Side chain choices in a minibinder against a four helix bundle protein

The target is a four helix bundle protein from the Bacteroidota/Chlorobiota group of bacteria, and the sequence used here may be a single domain of it.

Target sequence: MSVFSFERLIAWQKGRELALIIYKTTKQFLKDETFGLTSQMRRCSISIASNLAEGSGRNSYKDKARFSEIAYGSSLELLNQVILCYDFEYLNENEYLLVREKNTEVNMLIDGLYKSQMMKANQYS

The site is a helical surface, faced by two helices of a 63-residue minibinder.

Starting binder: MSDDDARELELDALGAQLQYLNHRFMELFAEYHRTGSQETPRQILDVARQIGEAKAKIEAAMA

This is the structural model for those sequences.
């Protein structure tokens, strides 16, 4: 059975891992945060992988890049929420640094993918 | 101008704005971790709001 093309994207693979980490991490948050910070973080983390997969199915590199840019924005929204978790003391320093490291890795991978897609979009415009 | 041309122009403008905001976020994030300035978190929060807004507009235009 062949795999979908997005499954070969390292950015997607790491985005999926980040979403799993966020889900696990937010399970420990207080119940009154379930519909606030917890739901926002889980939504943003899923948005990263979902937009990368959607972009892989688009025909034009310009459209692919637009979905990568949305995914990058979602990764930054998540990074902001991770900072807030540390400021609110929902995460200790070790937990914060681990999640931040994974979030940053995903940001860098999406940025590389976006730049590649934009280079190709300009080539075929 | 066709509807497709107008949509492409809007998406290009929103994409440029989102790219600028994403870059600005990364500059502020690096500054925050380098200096620990209490003013920087407020700027990060504001840029994150703008990122969310720009992202939503792009999503709506692509729907």
């Amino acid at each position: 059975m062949s795999v979908f093309s997005f499954e070969r994207l390292i950015a997607w693979q790491k985005g999926r891992e980040l979403a799993l980490i966020i889900y696990k991490t937010t399970k420990q948050f207080l119940k009154d945060e379930t519909f606030g910070l917890t739901s926002q973080m889980r939504r943003c983390s899923i948005s990263i992988a979902s937009n990368l997969a959607e972009g892989s199915g688009r025909n034009s590199y310009k459209d692919k890049a637009r979905f990568s840019e949305i995914a990058y924005g979602s990764s930054l929204e998540l990074l902001n929420q991770v900072i807030l978790c540390y400021d609110f003391e929902y995460l200790n320093e070790n937990e914060y640094l681990l999640v931040r490291e994974k979030n940053t890795e995903v940001n860098m991978l999406i940025d590389g993918l976006y730049k590649s897609q934009m280079m190709k979009a300009n080539q075929y415009s | 101008m066709s509807d497709d041309d107008a949509r492409e122009l809007e998406l290009d403008a929103l994409g440029a704005q989102l790219q600028y905001l994403n870059h600005r976020f990364m500059e502020l994030f690096a500054e925050y971790h380098r200096t620990g300035s209490q003013e920087t978190p407020r700027q990060i929060l504001d840029v994150a709001r703008q990122i969310g807004e720009a992202k939503a507009k792009i999503e709506a235009a692509m729907a």

On the target, the site runs from the charged Lys62, Arg66 and Glu69, past Ile70, Tyr72 and Leu76, to Asn80, Ile83 and Asp87. All structures and binding changes described here are computed predictions, not measurements. Each candidate makes one substitution in the working design, meaning the best binder so far, and is judged against it.

The first candidate changes binder leucine 18 to asparagine in helix 1, where the leucine rests against target Glu69. This substitution tends to worsen predicted binding and is set aside. The variant cannot be placed reliably on the target, but a shorter, polar side chain probably gives up the packing that leucine supplies.

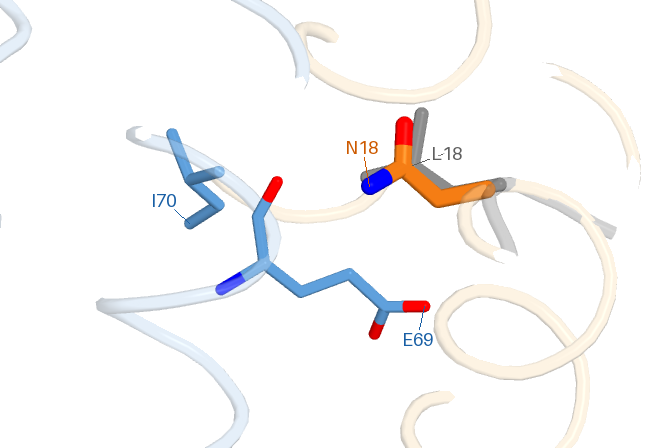
Leucine 18 to asparagine, overlaid on the earlier pose near target Glu69 and Ile70, with the old side chain gray, the new one orange and target residues blue. Throughout, dashed lines are the polar contacts of just the one model drawn; the text counts only contacts that most of the models share.

Also in helix 1, binder Gln19 makes a backbone hydrogen bond to target Glu69 and lies against Tyr114. Under the substitution of glutamine 19 to arginine, the modelled interface becomes stronger, and Arg19 enters the working design. The arginine packs against both target residues and hydrogen bonds to Tyr114. Its long reach and positive charge plausibly suit a position beside a glutamate.

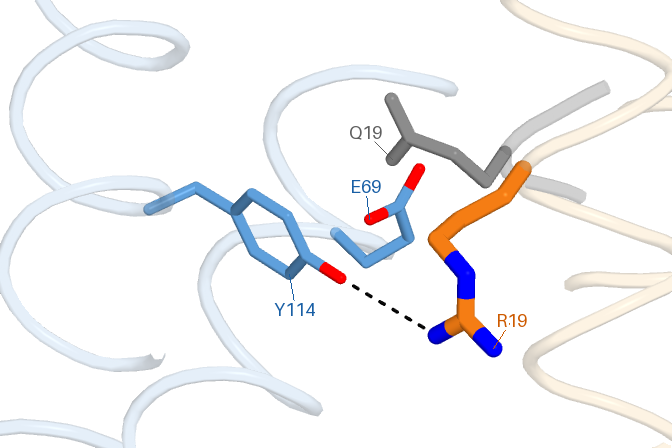
Glutamine 19 to arginine, with target Glu69 and Tyr114.

Binder Phe25, further along helix 1, contacts target Leu76, Leu79 and Asn80. The predicted effect of changing phenylalanine 25 to tyrosine is a large reduction in binding, so phenylalanine stays. No dependable bound arrangement emerges. Tyrosine adds only a hydroxyl, which suggests that this largely nonpolar patch lacks either room or a hydrogen bonding partner for it.

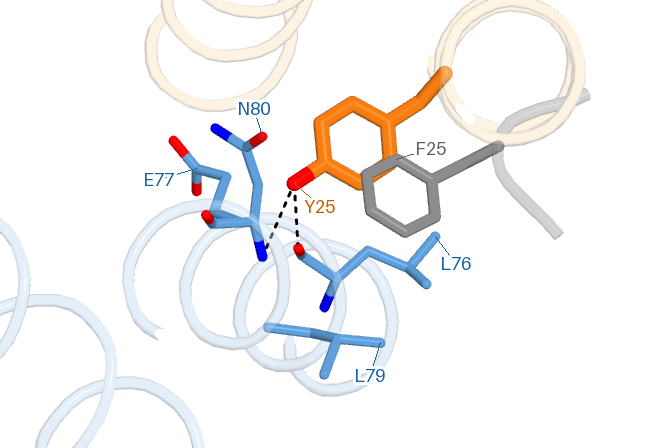
Phenylalanine 25 to tyrosine, with target Leu76, Glu77, Leu79 and Asn80.

The next candidate changes the neighbouring methionine 26 to arginine, replacing a side chain that touches target Leu76. The change seems to hurt predicted binding badly and is dropped. The new contacts are uncertain, though a charged group pressed against leucine would lose favourable interactions with water and gain little in return.

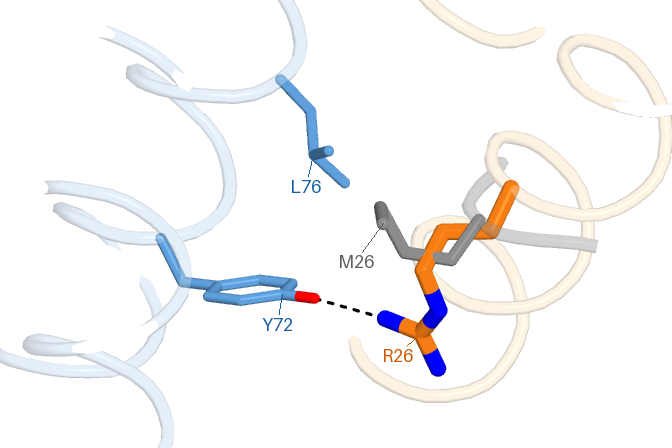
Methionine 26 to arginine, with target Tyr72 and Leu76.

One helical turn on, binder Phe29 sits against target Leu79, Ile83 and Arg100. With phenylalanine 29 changed to methionine, the binder is predicted to be far weaker than the working design, which is retained. Its position on the target is unresolved. Both residues are hydrophobic, so the broad, rigid shape of the ring is probably what matters.

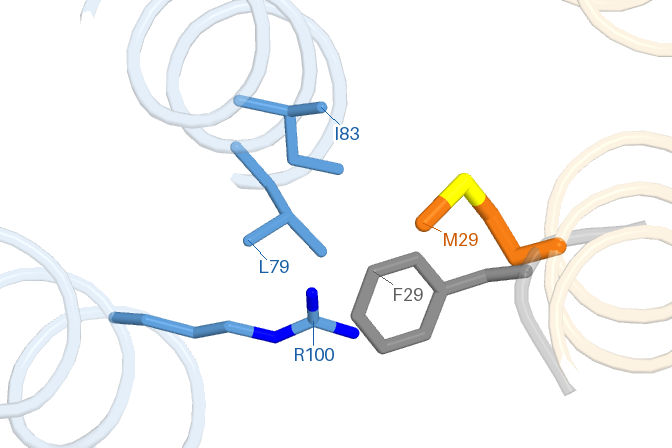
Phenylalanine 29 to methionine, with target Leu79, Ile83 and Arg100.

In helix 2, binder Gly52 only grazes target Glu77. When glycine 52 is changed to asparagine, predicted affinity falls sharply, and glycine is kept. The variant has no trustworthy placement. Glycine may let the helices approach closely here, leaving too little space for an asparagine side chain.

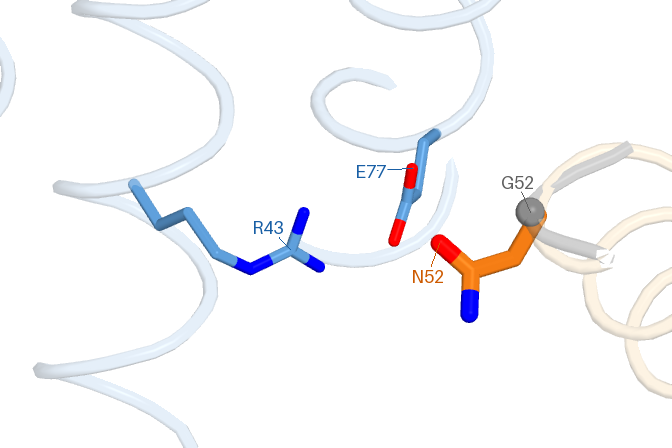
Glycine 52 to asparagine, with target Arg43 and Glu77.

Consider isoleucine 44 to glutamine, at a helix 2 position that just brushes target Asn80. It tends to worsen modelled binding and is not carried forward. The glutamine finds no lasting target contact, and binder His33 loses its hydrogen bond to target Arg100. A nonpolar residue at 44 may help to seat this end of the binder.

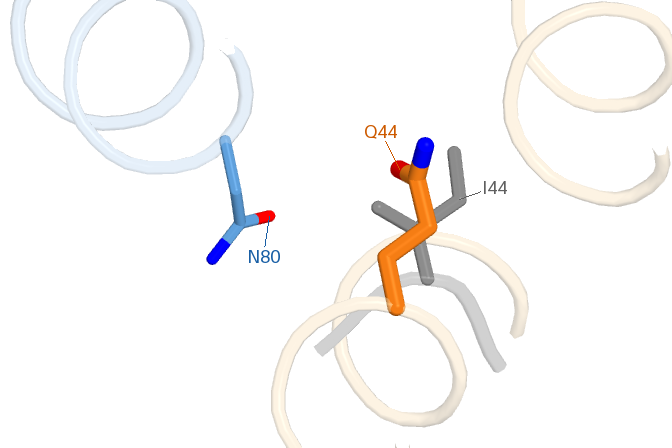
Isoleucine 44 to glutamine, with target Asn80.

Early in helix 1, binder Glu8 forms a salt bridge with target Arg66. With glutamate 8 shortened to aspartate, the computed interface becomes weaker, so glutamate remains. Aspartate still makes the salt bridge, and the contacts therefore do not explain the difference.

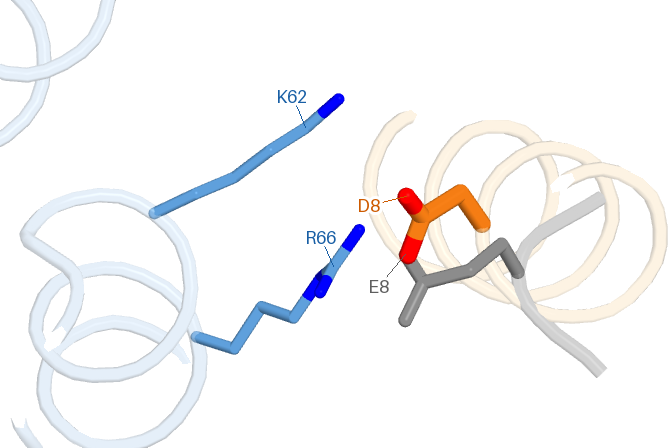
Glutamate 8 to aspartate, with target Lys62 and Arg66.

At the end of helix 2, binder Met62 lies against target Arg66 and Phe67. The effect of changing methionine 62 to lysine is a large loss of predicted binding, and the candidate is discarded. Its bound geometry is unclear, but lysine would put a positive charge beside Arg66 and make a poorer partner for the ring of Phe67.

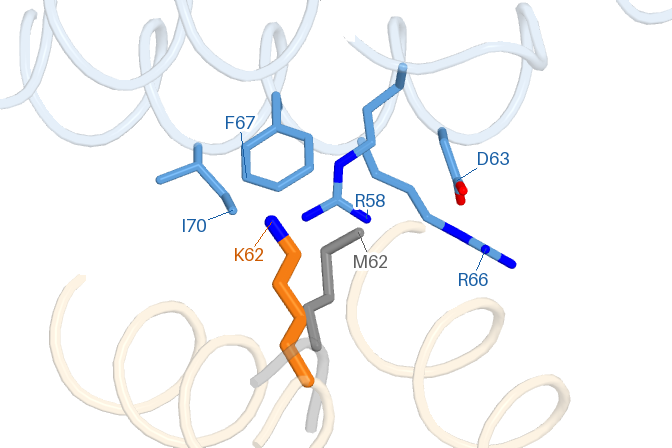
Methionine 62 to lysine, overlaid on the earlier pose, with target Arg58, Asp63, Arg66, Phe67 and Ile70.

Binder Asn22, in the middle of helix 1, hydrogen bonds to target Glu69 and packs against Tyr72 and Leu76. Changing asparagine 22 to isoleucine seems to hurt predicted binding, so asparagine stays. The new contacts cannot be assigned with confidence. The branched, nonpolar side chain cannot hydrogen bond, which may outweigh any added hydrophobic contact.

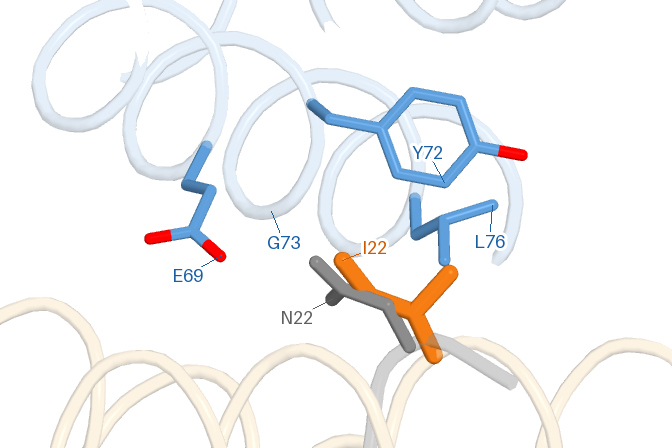
Asparagine 22 to isoleucine, with target Glu69, Tyr72, Gly73 and Leu76.

Binder Gly15, in helix 1, has no consistent contact with the target. With glycine 15 changed to phenylalanine, the binder is predicted to be far stronger and becomes the working design. The ring lies across target Arg66, Glu69 and Ile70. Elsewhere, binder Glu8 gains a salt bridge to target Lys62, and binder Met26 and Ile44 settle against target Tyr72 and Asn80, respectively, while binder Arg19, Lys55 and Met62 each give up some packing. The ring probably fills a vacant space, where even charged target residues offer nonpolar surface along their stems.

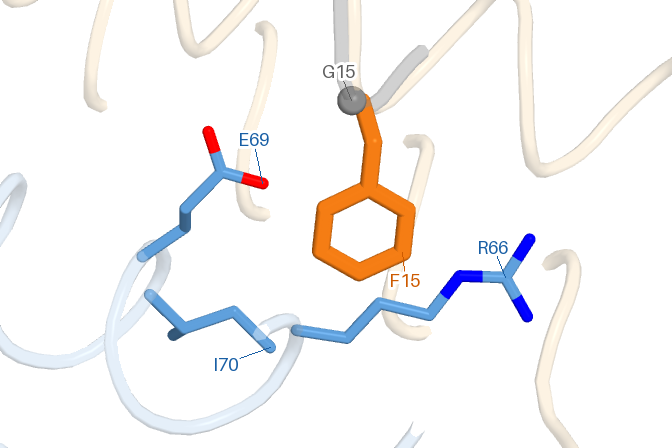
Glycine 15 to phenylalanine, with target Arg66, Glu69 and Ile70.

Binder Ile44 now rests on target Asn80. When isoleucine 44 is trimmed to valine, predicted affinity roughly holds, and the working design is unchanged. Valine scarcely reaches Asn80. Binder Gly52 gains a backbone hydrogen bond to target Glu77, while binder Leu11 and Phe25 lose touch with target Arg66 and Leu79, respectively. Taken with the glutamine result, this suggests that nonpolar character matters more here than exact size.

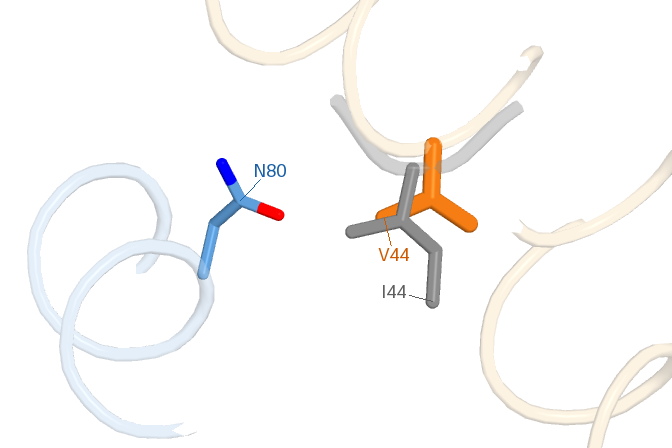
Isoleucine 44 to valine, with target Asn80.

Now consider threonine 40 to valine, at a helix 2 position with no stable target contact. It tends to leave predicted binding about where it was, so threonine is retained. Valine reaches target Ile83, and the backbone hydrogen bond from binder Gly52 to target Glu77 appears, but binder Ile44 leaves target Asn80. These gains and losses may cancel.

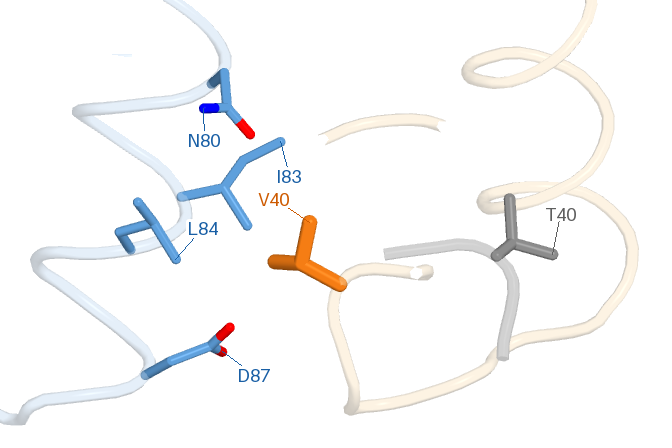
Threonine 40 to valine, with the earlier binder overlaid on the new pose, near target Asn80, Ile83, Leu84 and Asp87.

In the working design, Arg19 packs against target Glu69, forms a salt bridge with it and hydrogen bonds to Tyr114. Under the substitution of arginine 19 to proline, the modelled interface becomes much weaker, and arginine stays. No reliable complex is obtained. Proline cannot supply those polar interactions and, lacking a backbone amide hydrogen, probably distorts helix 1 as well.

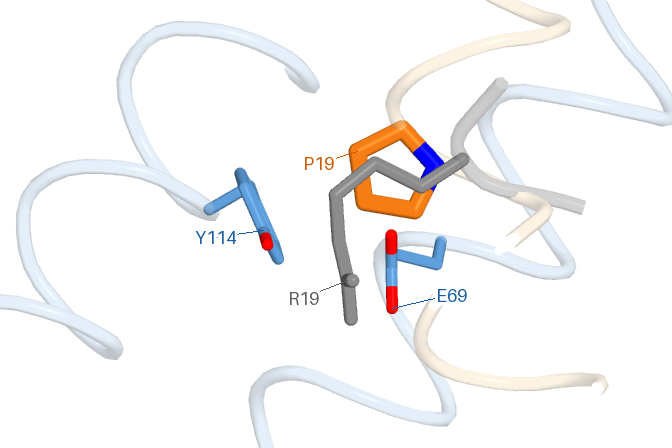
Arginine 19 to proline, overlaid on the earlier pose, with target Glu69 and Tyr114.

Another candidate changes binder phenylalanine 15 to glutamine, replacing the ring that covers target Arg66, Glu69 and Ile70. The predicted effect is a reduction in binding, so Phe15 is kept. Glutamine packs against Arg66 alone and hydrogen bonds to it. Among other shifts, binder Glu8 loses its salt bridge to target Lys62 and sits near the like-charged Asp63, and binder Arg19 trades its hydrogen bond to target Tyr114 for packing. The new polar contact apparently cannot replace the ring's broad coverage.

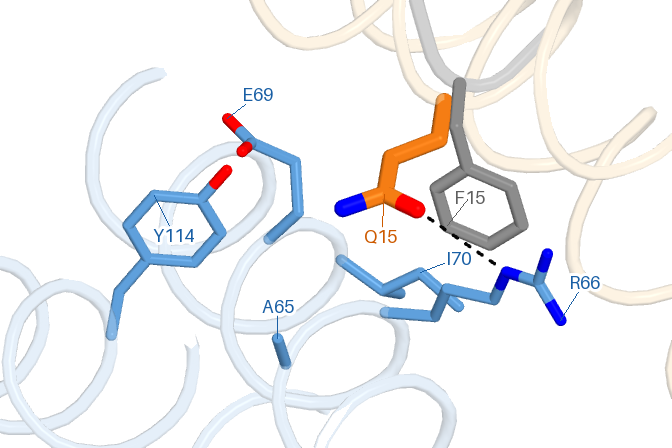
Phenylalanine 15 to glutamine, with target Ala65, Arg66, Glu69, Ile70 and Tyr114.

Binder Met26 by now touches both Tyr72 and Leu76 of the target. Changing methionine 26 to histidine seems to hurt computed binding, and methionine remains. Histidine only skims Tyr72, while binder Phe25 and Ile44 lose their packing against target Leu79 and Asn80, respectively. As with arginine, a more polar residue appears to suit this patch less well than flexible, nonpolar methionine.

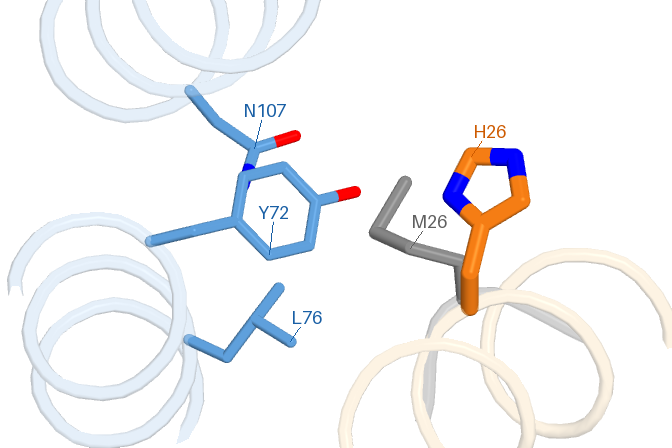
Methionine 26 to histidine, with target Tyr72, Leu76 and Asn107.

Near the start of helix 2, binder Pro41 makes only glancing contact with target Asp87. With proline 41 changed to arginine, the binder is predicted to be stronger than the working design and replaces it. Arginine forms a salt bridge with target Asp87, hydrogen bonds to Asn80 and lies along Ile83. The likely advantage is that its charged tip and hydrocarbon stem both find suitable partners.

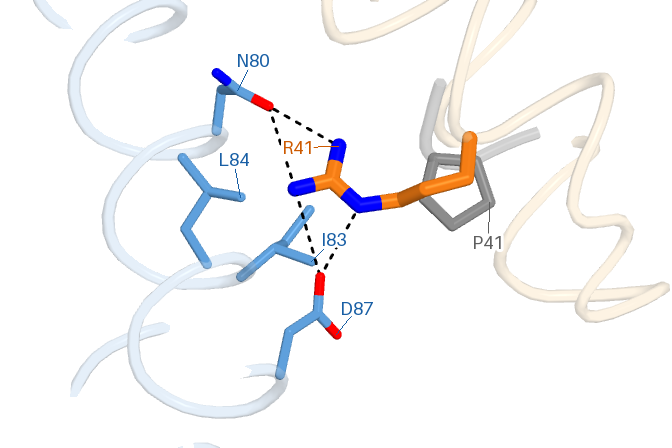
Proline 41 to arginine, with target Asn80, Ile83, Leu84 and Asp87.

The best design overall carries glycine 15 to phenylalanine, glutamine 19 to arginine and proline 41 to arginine. It is predicted to bind far better than the starting binder, and its interface is modelled with confidence.

Final binder: MSDDDARELELDALFAQLRYLNHRFMELFAEYHRTGSQETRRQILDVARQIGEAKAKIEAAMA

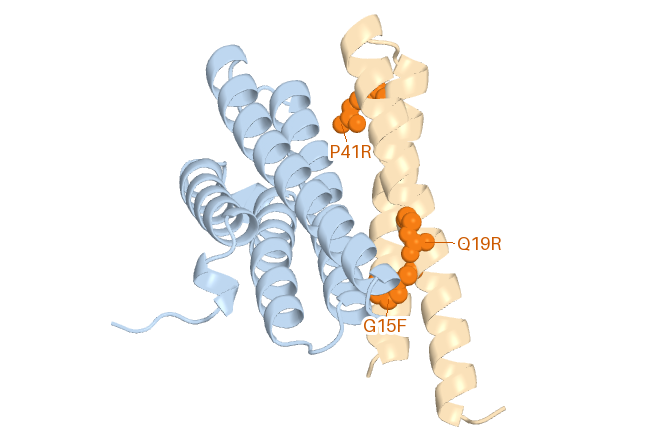
The final complex, with the target pale blue, the binder pale orange and the side chains that differ from the start as orange spheres.

Against this target, the predictions favour a largely nonpolar binder face supported by complementary charges. Helix 1 carries much of it, with an aromatic ring at 15 over target Arg66, Glu69 and Ile70, leucine at 18, and Phe25, Met26 and Phe29 along the target stretch from Tyr72 to Ile83. Helix 2 does best with methionine at 62, isoleucine or valine at 44, and glycine at 52. The preferred polar binder residues are Arg19 and Asn22 beside target Glu69, Arg41 beside target Asp87, and Glu8 facing target Lys62 and Arg66. Binder Asp12 and Lys55 also form modelled salt bridges, though no candidate tests them.

The predictions disfavour polar or charged replacements at the binder's packing positions, even a single added hydroxyl at 25. They also argue against removing the ring at 29, shortening the acid at 8, placing isoleucine at 22, enlarging glycine 52 to asparagine, or putting proline in the middle of helix 1.